# Shaping a nanobody interface on a Lenusvirus glutaredoxin domain-containing protein

A surface that mixes exposed leucines, small hydroxyl side chains and acidic groups poses a chemical problem: a binder has to cover the greasy parts without stripping water from polar groups that it cannot pair. This site on the glutaredoxin domain-containing protein from Lenusvirus presented that mixture across several strands and the neighbouring helices. Every structure and binding effect described here came from computational prediction, and none was measured.

Target sequence: MTQKVLTTVYRKDNCSQCRMTLKTMDKYDIHPLIANISDLSDDEIEGLKEKGMGHAPIVTFSYLREDKGVSVSETGLWSGFQVDEIKKLSKLYKDGAKWKNRSSEN

Starting nanobody: QVQLQESGGGLVQAGGSLRLSCAASGRTFFLPAQGWFRQAPGKEREFVAAIERIGGSTNYADSVKGRFTISRDNAKNTVYLQMNSLKPEDTAVYYCAASLGLDIVEYIDYWGQGTQVTVSS

Co-folded model of the target and the binder:
Amino acid sequence: MTQKVLTTVYRKDNCSQCRMTLKTMDKYDIHPLIANISDLSDDEIEGLKEKGMGHAPIVTFSYLREDKGVSVSETGLWSGFQVDEIKKLSKLYKDGAKWKNRSSEN
Amino acid sequence: QVQLQESGGGLVQAGGSLRLSCAASGRTFFLPAQGWFRQAPGKEREFVAAIERIGGSTNYADSVKGRFTISRDNAKNTVYLQMNSLKPEDTAVYYCAASLGLDIVEYIDYWGQGTQVTVSS
Repeated sequence: MTQKVLTTVYRKDNCSQCRMTLKTMDKYDIHPLIANISDLSDDEIEGLKEKGMGHAPIVTFSYLREDKGVSVSETGLWSGFQVDEIKKLSKLYKDGAKWKNRSSEN
Repeated sequence: QVQLQESGGGLVQAGGSLRLSCAASGRTFFLPAQGWFRQAPGKEREFVAAIERIGGSTNYADSVKGRFTISRDNAKNTVYLQMNSLKPEDTAVYYCAASLGLDIVEYIDYWGQGTQVTVSS
């Protein structure tokens, strides 16, 4: 049974909060996918702004837990540099949830 | 919650082409991988093609390599399957699929309702 965590950081140029987020994630051994705000659709950006999440970076994560043969998908989302969110996310990674990507890539 | 809507299915003669579309709506920024599966009558649903949202990496079933092309329009949040050189054995219901992870073959979190593709001889 494995728990897999996938984190994506949508950043932009000249963004101090993006740099602090990535640096802090590296400190906690979190290595997210790096994307750009331009990778989000217009509708996705509008929806985030309606939620008050108008500041880069946008951080998304998902994880799949398998418990007694049942898979449960969980997701999370925040905007800006959020140390408490990064700490919470690092605990999910410590539960042994990592992508096993090398041998199954083919 | 995410909704996936396929379109573009239909009847086509062998050797012809079709383009399927899958529009995604809802909490779509959690979907790093999307793709296509198909199910012919009396057979199990099988993988056809996948694309990653970030970087655009693609993967194809051996049976469709060189004939099918998956692509993505980020602004419209839409995934396409261009199907060329169609054969009768490509006849199936084609399903759009999406995953909260990168390995869409291993697990799928969302399915569309499917669109019928029929290839006549």

Residues are numbered sequentially along each chain, without an antibody numbering scheme. Initially, the nanobody's CDR1 and CDR2 loops met at target Glu44 and reached onto the strands, while CDR3 lay over target Leu6, Ser62 and Leu64. A script chose the replacements, making each mutant from the best design so far, called the current lead.

## CDR3 on the strands, and the loops around target Glu44

The first mutant changed arginine 27 to lysine and leucine 100 to valine. Arg27 had grazed target Thr75, while Leu100 had rested on target Ser73 and Thr75 and made a backbone hydrogen bond to Ser62. The mutant was predicted to bind much like the current lead and was not kept. Val100 retained the hydrogen bond and sat against target Ser62 and Ser73, apparently an adequate substitute. Lys27 made no lasting contact.

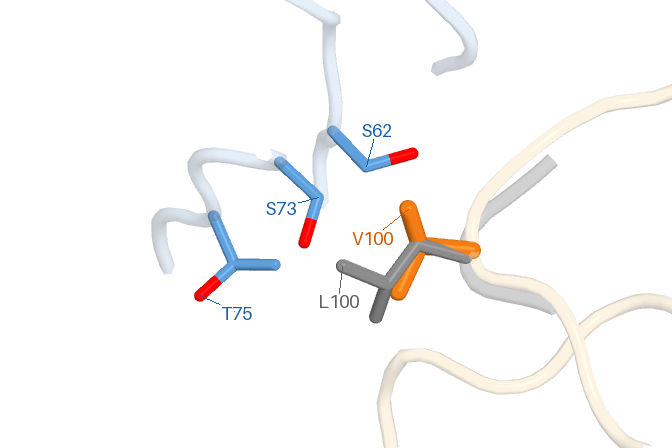
Leucine 100 to valine beside target Ser62, Ser73 and Thr75, with the old side chain gray, the new one orange and target residues blue. Each close-up shows one of several predicted models, with close polar atoms joined by dashes; the description keeps to bonds found in a majority of the models.

Arginine 53 to proline came with leucine 100 to methionine, again at the contact with target Ser73 and Thr75. Arg53 had formed a salt bridge with target Glu44 and a hydrogen bond to the backbone of Asp39. Given these replacements, the mutant was expected to fall far short of the current lead. It could not be placed reliably on the target. Losing a positive charge beside acidic residues was a plausible cause, although methionine may have contributed.

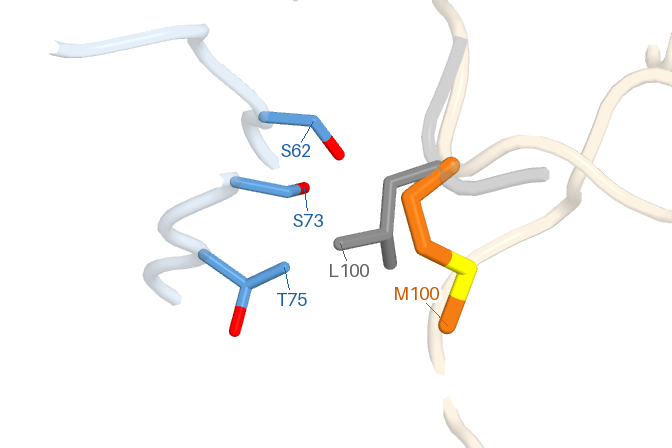
Leucine 100 to methionine, with target Ser62, Ser73 and Thr75.

Next came threonine 28 to glycine and glycine 101 to phenylalanine. Thr28 had hydrogen-bonded to target Glu44, and Gly101 had only brushed target Leu6. After these replacements, the modelled binder held on far more tightly, and it became the current lead. Phe101 lay against target Ser62, Tyr63 and Leu64, Gly28 made only glancing contacts, and binder Phe30 exchanged target Leu77 for Tyr10. The new ring probably covered strand surface that glycine had left open, though its effect was not isolated.

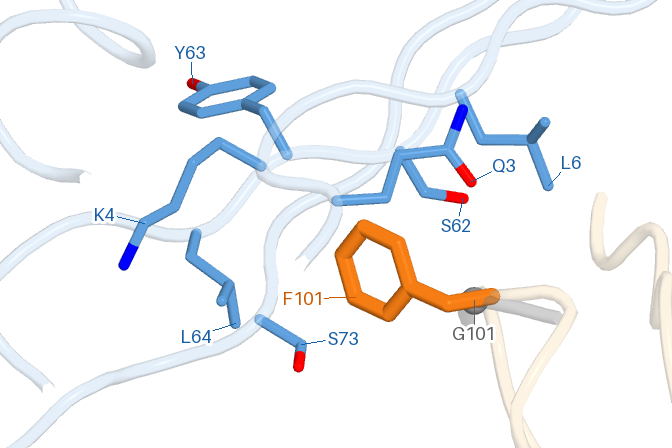
Glycine 101 to phenylalanine, with target Leu6, Ser62, Tyr63 and Leu64.

Glycine 28 to proline, phenylalanine 101 to tyrosine and tyrosine 107 to glutamate followed. Gly28 had skimmed target Gly47 and Leu77, Phe101 had covered target Ser62 through Leu64, and Tyr107 had also touched Leu64. Swapping these in left a much weaker predicted binder. Tyr101 nevertheless kept the ring's contacts, reached target Lys4 and hydrogen-bonded to the backbone of Tyr63 and Leu64. Glu107 bonded to target Ser73, and Pro28 grazed target Leu77. These contacts did not explain the loss.

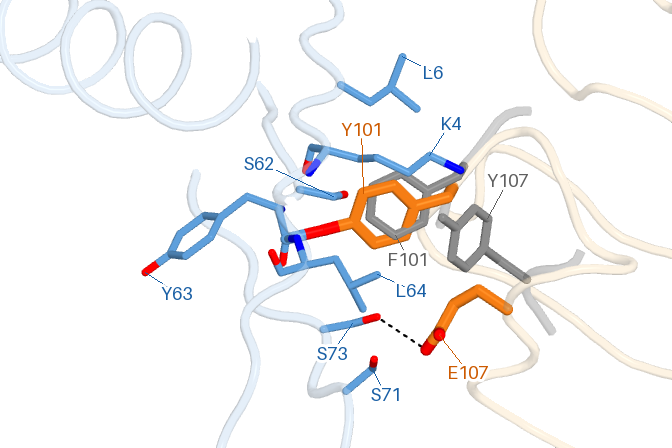
Phenylalanine 101 to tyrosine and tyrosine 107 to glutamate, with target Lys4, Tyr63, Leu64 and Ser73.

Another mutant combined glycine 28 to arginine, leucine 31 to phenylalanine and phenylalanine 101 to arginine. Gly28 and Leu31 had made only light contact, the latter with target Glu44, whereas Phe101 had lain along the strand. Versus the current lead, this was computed to be by far the weaker binder. No dependable binding arrangement emerged. A flexible, charged side chain may have been a poor substitute for the ring, or the added bulk may have disturbed CDR1.

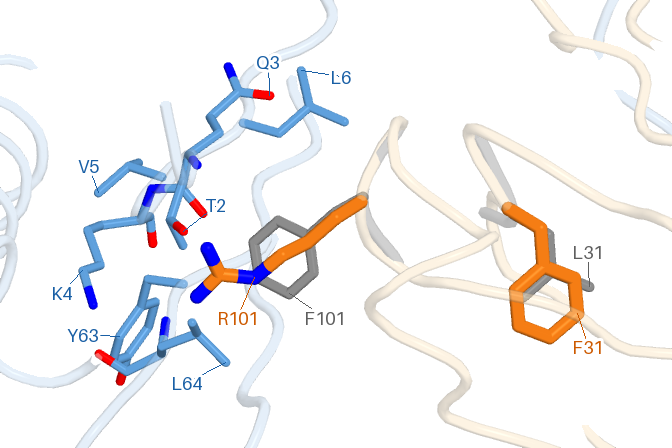
Phenylalanine 101 to arginine and leucine 31 to phenylalanine, laid onto the earlier design's pose, with target Lys4, Leu6, Tyr63 and Leu64.

## The patch around target Leu6, Leu33 and Ala35

Proline 32 to isoleucine was tried with arginine 53 to valine and leucine 102 to proline. Pro32 had touched target Leu6, Leu102 had touched target Leu6 and Leu33, and Arg53 had bonded to target Tyr10, Asp39 and Glu44. The binder ended up binding worse in the prediction. Ile32 reached target Leu6 and Leu33, and Pro102 met target Leu6 and Trp99, but Val53 found no stable partner. The rearranged hydrophobic contacts apparently could not make up for arginine's polar bonds.

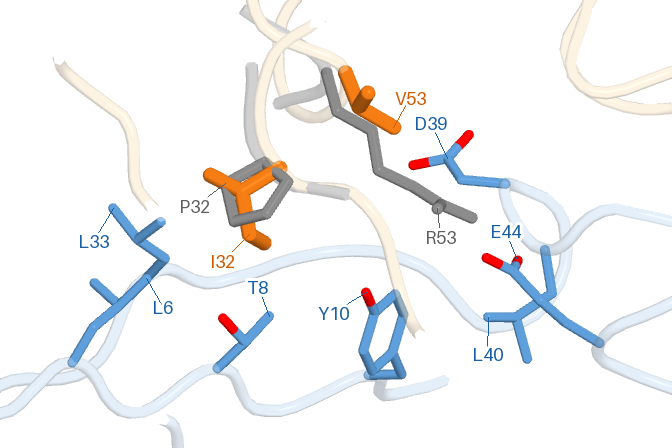
Arginine 53 to valine and proline 32 to isoleucine, with target Leu6, Tyr10, Leu33, Asp39 and Glu44.

Leucine 31 to asparagine, phenylalanine 101 to threonine and leucine 102 to methionine altered residues lying, respectively, near target Glu44, on Ser62 through Leu64, and on Leu6 and Leu33. This mutant was predicted to bind more loosely. Thr101 retained only target Leu64 and Met102 only target Leu6, while Asn31 remained marginal. Reduced coverage of the strands was the likely cost, despite some contacts gained by binder Phe30 and Leu100.

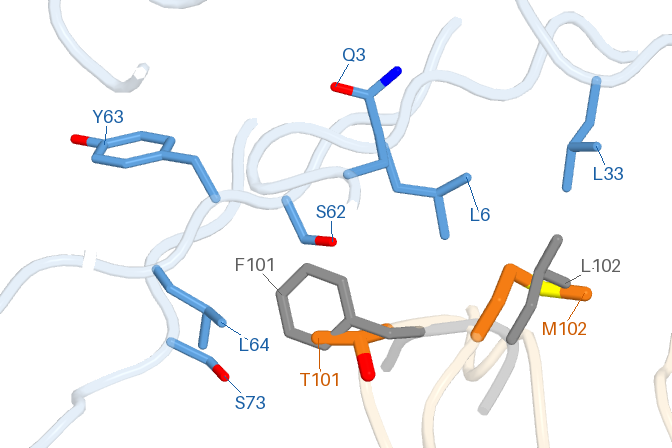
Phenylalanine 101 to threonine and leucine 102 to methionine, with target Leu6, Leu33, Ser62, Tyr63 and Leu64.

The next replacements were phenylalanine 29 to isoleucine, isoleucine 54 to valine and valine 105 to arginine. In the current lead, Phe29 had only brushed target Glu44, Ile54 had rested on target Thr8, Leu33 and Ala35, and Val105 had lacked a regular partner. The mutant was expected to surpass the current lead, and all three replacements were carried forward. Val54 kept target Leu33 and Ala35, Ile29 touched only lightly, and Arg105 stayed unengaged. Binder Phe30 regained target Leu77, so CDR1 may have settled better, but the replaced residues' own contacts offered no clear explanation.

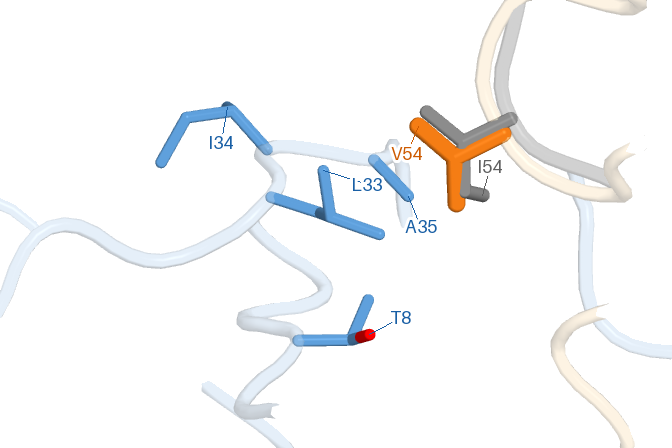
Isoleucine 54 to valine, with target Thr8, Leu33, Ile34 and Ala35.

## The rim near target Glu50 and the strand face

Arginine 27 to proline, leucine 100 to proline and aspartate 109 to histidine came together. Arg27 by now lay against target Glu46 and Gly47 and formed a salt bridge with Glu50. Leu100 had contacted target Ser62 and Thr75, and Asp109 had bonded to target Ser73. Afterwards, the modelled binder held on far more loosely. The bonds to Ser62 and Ser73 survived, but Pro27 disengaged and Pro100 lost Thr75. Binder Ile29 gained contacts while Phe30 lost target Leu40, Glu44 and Leu48, suggesting that proline's rigid backbone had reshaped CDR1.

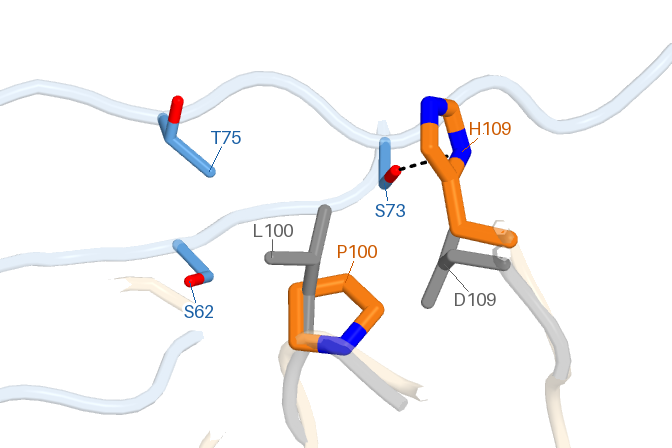
Leucine 100 to proline and aspartate 109 to histidine, with target Ser62, Ser73 and Thr75.

Glycine 28 to leucine was combined with proline 32 to glutamate and valine 54 to tyrosine. Gly28 had grazed target Lys51, Pro32 had sat on target Leu6, and Val54 on target Leu33 and Ala35. Swapping these in produced a much weaker predicted binder. Glu32 added a hydrogen bond to target Thr8, Tyr54 bonded to target Tyr10 but left Leu33, and Leu28 hardly engaged. The new bonds may not have repaid the cost of holding a carboxylate against Leu6 and fitting in a large ring.

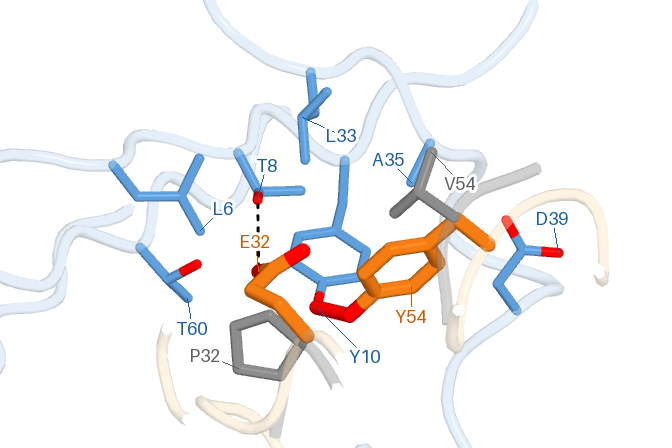
Valine 54 to tyrosine and proline 32 to glutamate, with target Leu6, Thr8, Tyr10, Leu33 and Ala35.

Arginine 27 to histidine, phenylalanine 101 to glutamate and leucine 102 to tyrosine changed the respective partners of target Glu50, of Ser62 through Leu64, and of Leu6 and Leu33. Versus the current lead, the mutant was predicted to be much the weaker binder. Its position on the target was too uncertain to assign contacts. Putting a charge where a ring had covered leucine was one plausible cause.

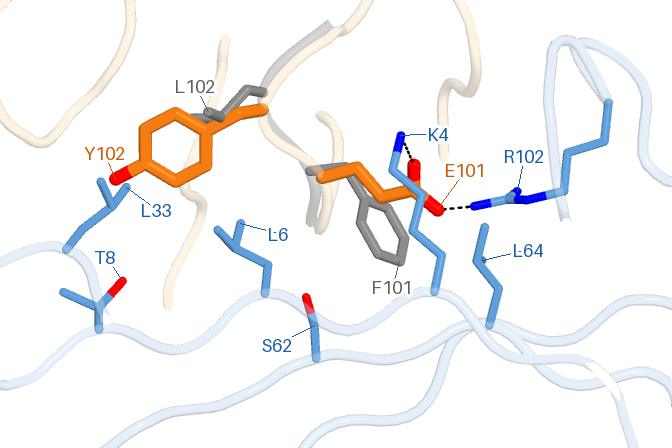
Phenylalanine 101 to glutamate and leucine 102 to tyrosine, with target Leu6, Leu33, Ser62 and Leu64.

Glycine 28 to threonine was paired with isoleucine 108 to valine. Gly28 had just reached target Lys51, and Ile108 had made no persistent contact. The binder ended up with about the same predicted binding, and the current lead stayed. Thr28 leaned on target Lys51 and Leu77, while Val108 remained unengaged. That extra contact at the rim appeared to be worth little here.

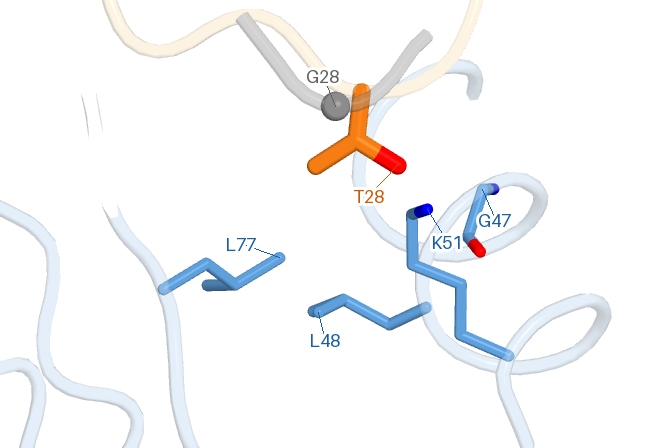
Glycine 28 to threonine, with target Gly47, Leu48, Lys51 and Leu77.

## CDR2 and the flanking loops

Arginine 53 to serine and valine 54 to asparagine both fell in CDR2. Arg53 had bonded to target Tyr10, Asp39 and Glu44, and Val54 had covered target Leu33 and Ala35. This mutant was predicted to bind far more loosely, with no trustworthy placement on the target. Serine was probably too short to replace arginine's bonds and lacked its charge, while asparagine offered a polar amide to a hydrophobic patch.

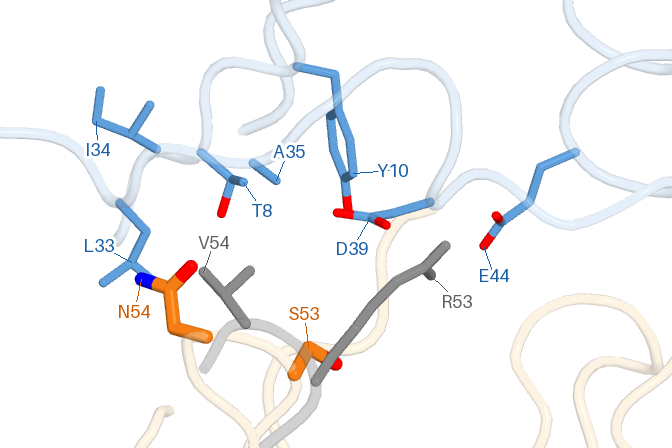
Valine 54 to asparagine and arginine 53 to serine, laid onto the earlier design's pose, with target Tyr10, Leu33, Ala35, Asp39 and Glu44.

Arginine 27 to lysine was then tried with glutamate 106 to arginine. Arg27 had paired with target Glu50, and Glu106 had skimmed target Thr2. Given these replacements, the mutant was expected to roughly equal the current lead, and it was not kept. Lys27 preserved the salt bridge, and Arg106 hydrogen-bonded to target Thr2. Either positive side chain seemed adequate beside Glu50, and a bond near the target's chain end may have been too exposed to matter.

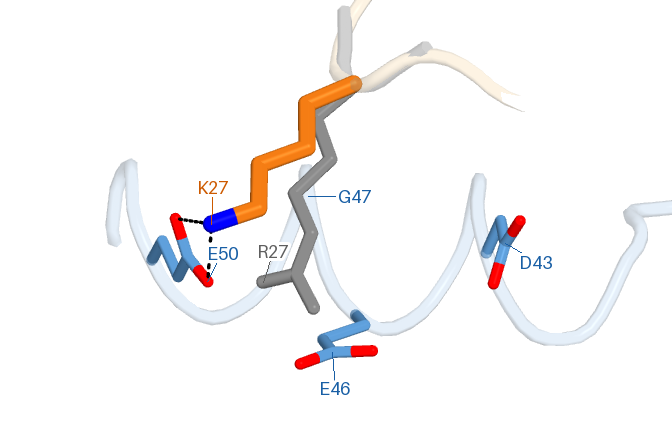
Arginine 27 to lysine, with target Asp43, Glu46, Gly47 and Glu50.

Glutamate 52 to tyrosine accompanied valine 54 to isoleucine and phenylalanine 101 to leucine. Glu52 had lacked a consistent partner, Val54 had touched target Leu33 and Ala35, and Phe101 had spanned target Ser62 through Leu64. After these replacements, the computed hold was far looser. Leu101 lost target Tyr63, Ile54 met target Thr8 and Leu33, and Tyr52 did not engage. Leucine may have covered the strand less well than a flat ring, although an indirect effect from CDR2 could not be excluded.

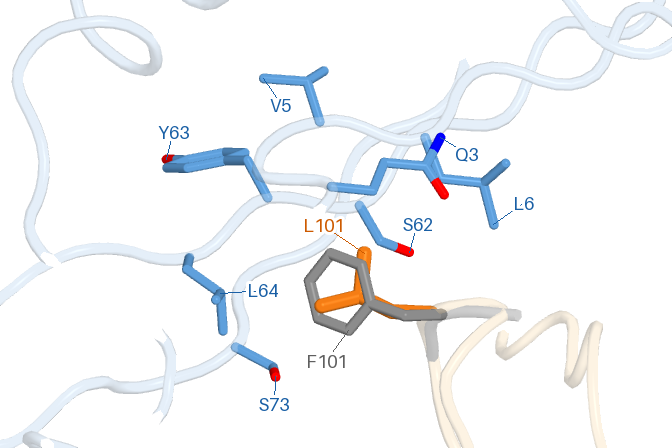
Phenylalanine 101 to leucine, with target Leu6, Ser62, Tyr63 and Leu64.

## CDR1 and the strand bearing target Ser73

Glycine 28 to threonine reappeared with leucine 31 to isoleucine and aspartate 109 to asparagine. Gly28 had grazed target Lys51, Leu31 had made no lasting contact, and Asp109 had bonded to target Ser73. Swapping these in gave a stronger predicted binder, which became the current lead. Asn109 kept the bond and Ile31 stayed unengaged, but CDR1 rearranged. Thr28 and the backbone of Ile29 both hydrogen-bonded to target Glu44, Ile29 took over target Leu40 from Phe30, and Arg27 traded target Glu50 for Thr75. Because Thr28 had brought no gain earlier, the benefit probably depended on its companions.

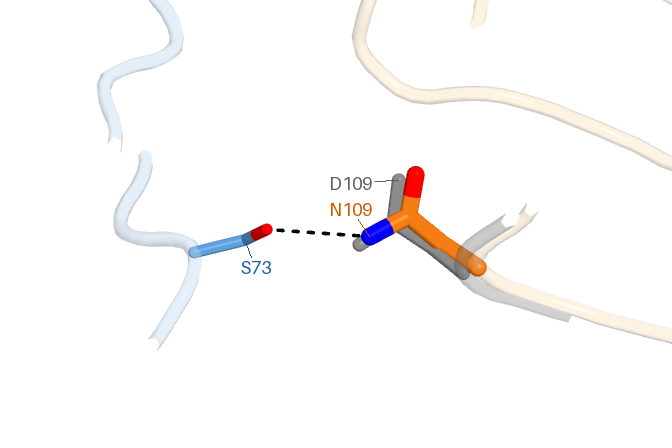
Aspartate 109 to asparagine, with target Ser73.

Isoleucine 31 to leucine and asparagine 109 to aspartate were combined with tyrosine 107 to arginine. Ile31 had had no regular partner, Asn109 had bonded to target Ser73, and Tyr107 had rested on target Leu64. Versus the current lead, this was modelled as about an equally good binder and was not adopted. Arg107 kept Leu64 and bonded to target Ser73 and the Ser71 backbone, while Asp109 also held Ser73. Binder Thr28 lost its bond to target Glu44 as Arg27 regained target Glu50, so gains and losses may have cancelled.

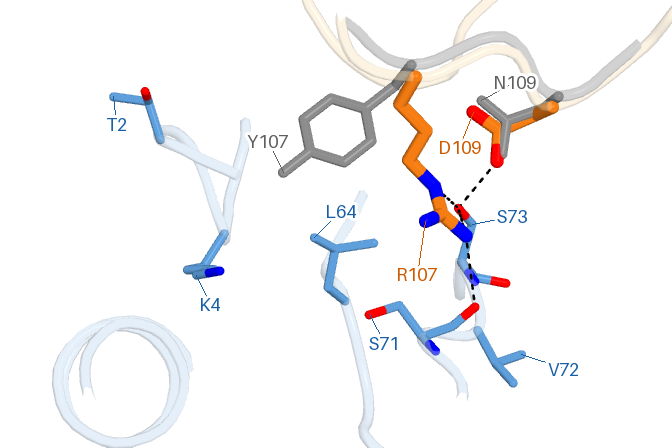
Tyrosine 107 to arginine and asparagine 109 to aspartate, with target Leu64, Ser71 and Ser73.

Phenylalanine 30 to arginine came with leucine 100 to isoleucine and asparagine 109 to phenylalanine. Phe30 had nestled against target Thr60, Thr75, Gly76 and Leu77, Leu100 had engaged target Ser62 and Thr75, and Asn109 target Ser73. The binder ended up binding far worse in the prediction, and it docked differently. Arg30 lay by target Ser41 and Glu44, Ile100 disengaged, and Phe109 covered target Ser62, Tyr63 and Ser73. Removing one ring and adding another elsewhere may have driven the shift.

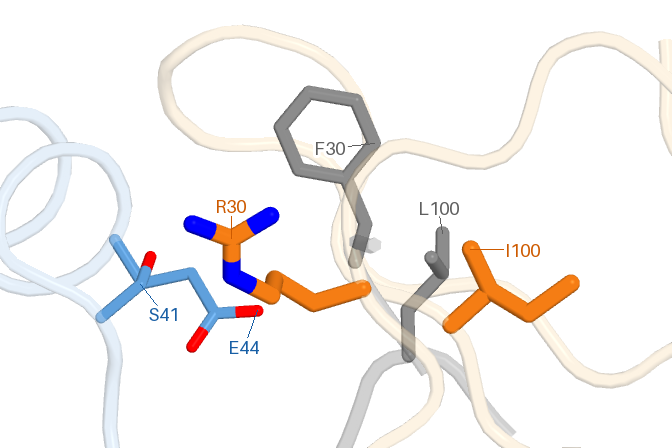
Phenylalanine 30 to arginine and leucine 100 to isoleucine, with the old binder laid onto the new pose beside target Ser41 and Glu44.

## The whole interface

The best design overall was the lead that acquired Thr28, Ile31 and Asn109, and it was predicted to bind far better than the starting nanobody. With Thr28 restored, it differed from the start by Ile29, Ile31, Val54, Phe101, Arg105 and Asn109. Its confidently modelled interface also involved the framework, where Ala75 bonded to target Asp42 through their backbones and Asn77 bonded to target Glu44.

Final sequence: QVQLQESGGGLVQAGGSLRLSCAASGRTIFIPAQGWFRQAPGKEREFVAAIERVGGSTNYADSVKGRFTISRDNAKNTVYLQMNSLKPEDTAVYYCAASLFLDIREYINYWGQGTQVTVSS

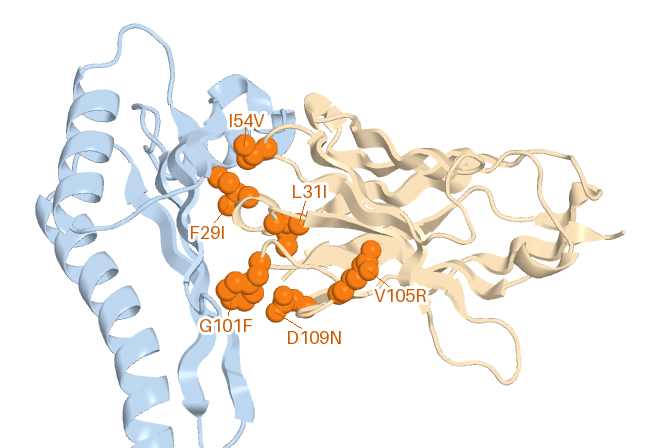
The final complex, with the target pale blue, the binder pale orange and side chains that differ from the start as orange spheres.

The predictions favored hydrophobic cover for the target's strands, although replacements always came in groups and individual roles remained inferences. The favored binder placed Phe101 over target Leu6 and Ser62 through Leu64, and Phe30 against target Thr60 and Thr75 through Leu77. Nonpolar Pro32, Val54 and Leu102 covered the target's Leu6, Leu33 and Ala35 patch, while leucine or valine at binder position 100 supported a backbone bond to target Ser62.

At the acidic helices, the predictions favored the long, positive Arg53 reaching target Asp39 and Glu44, supported by hydrogen bonds from binder Thr28 and Ile29. The binder's edges were more permissive, accepting arginine or lysine at 27, tyrosine or arginine at 107, and aspartate or asparagine at 109. The predictions disfavored every combination that removed Arg53, Phe101 or Phe30, introduced a loop proline, or put a charged or polar group at 32 or 54, even when new hydrogen bonds appeared.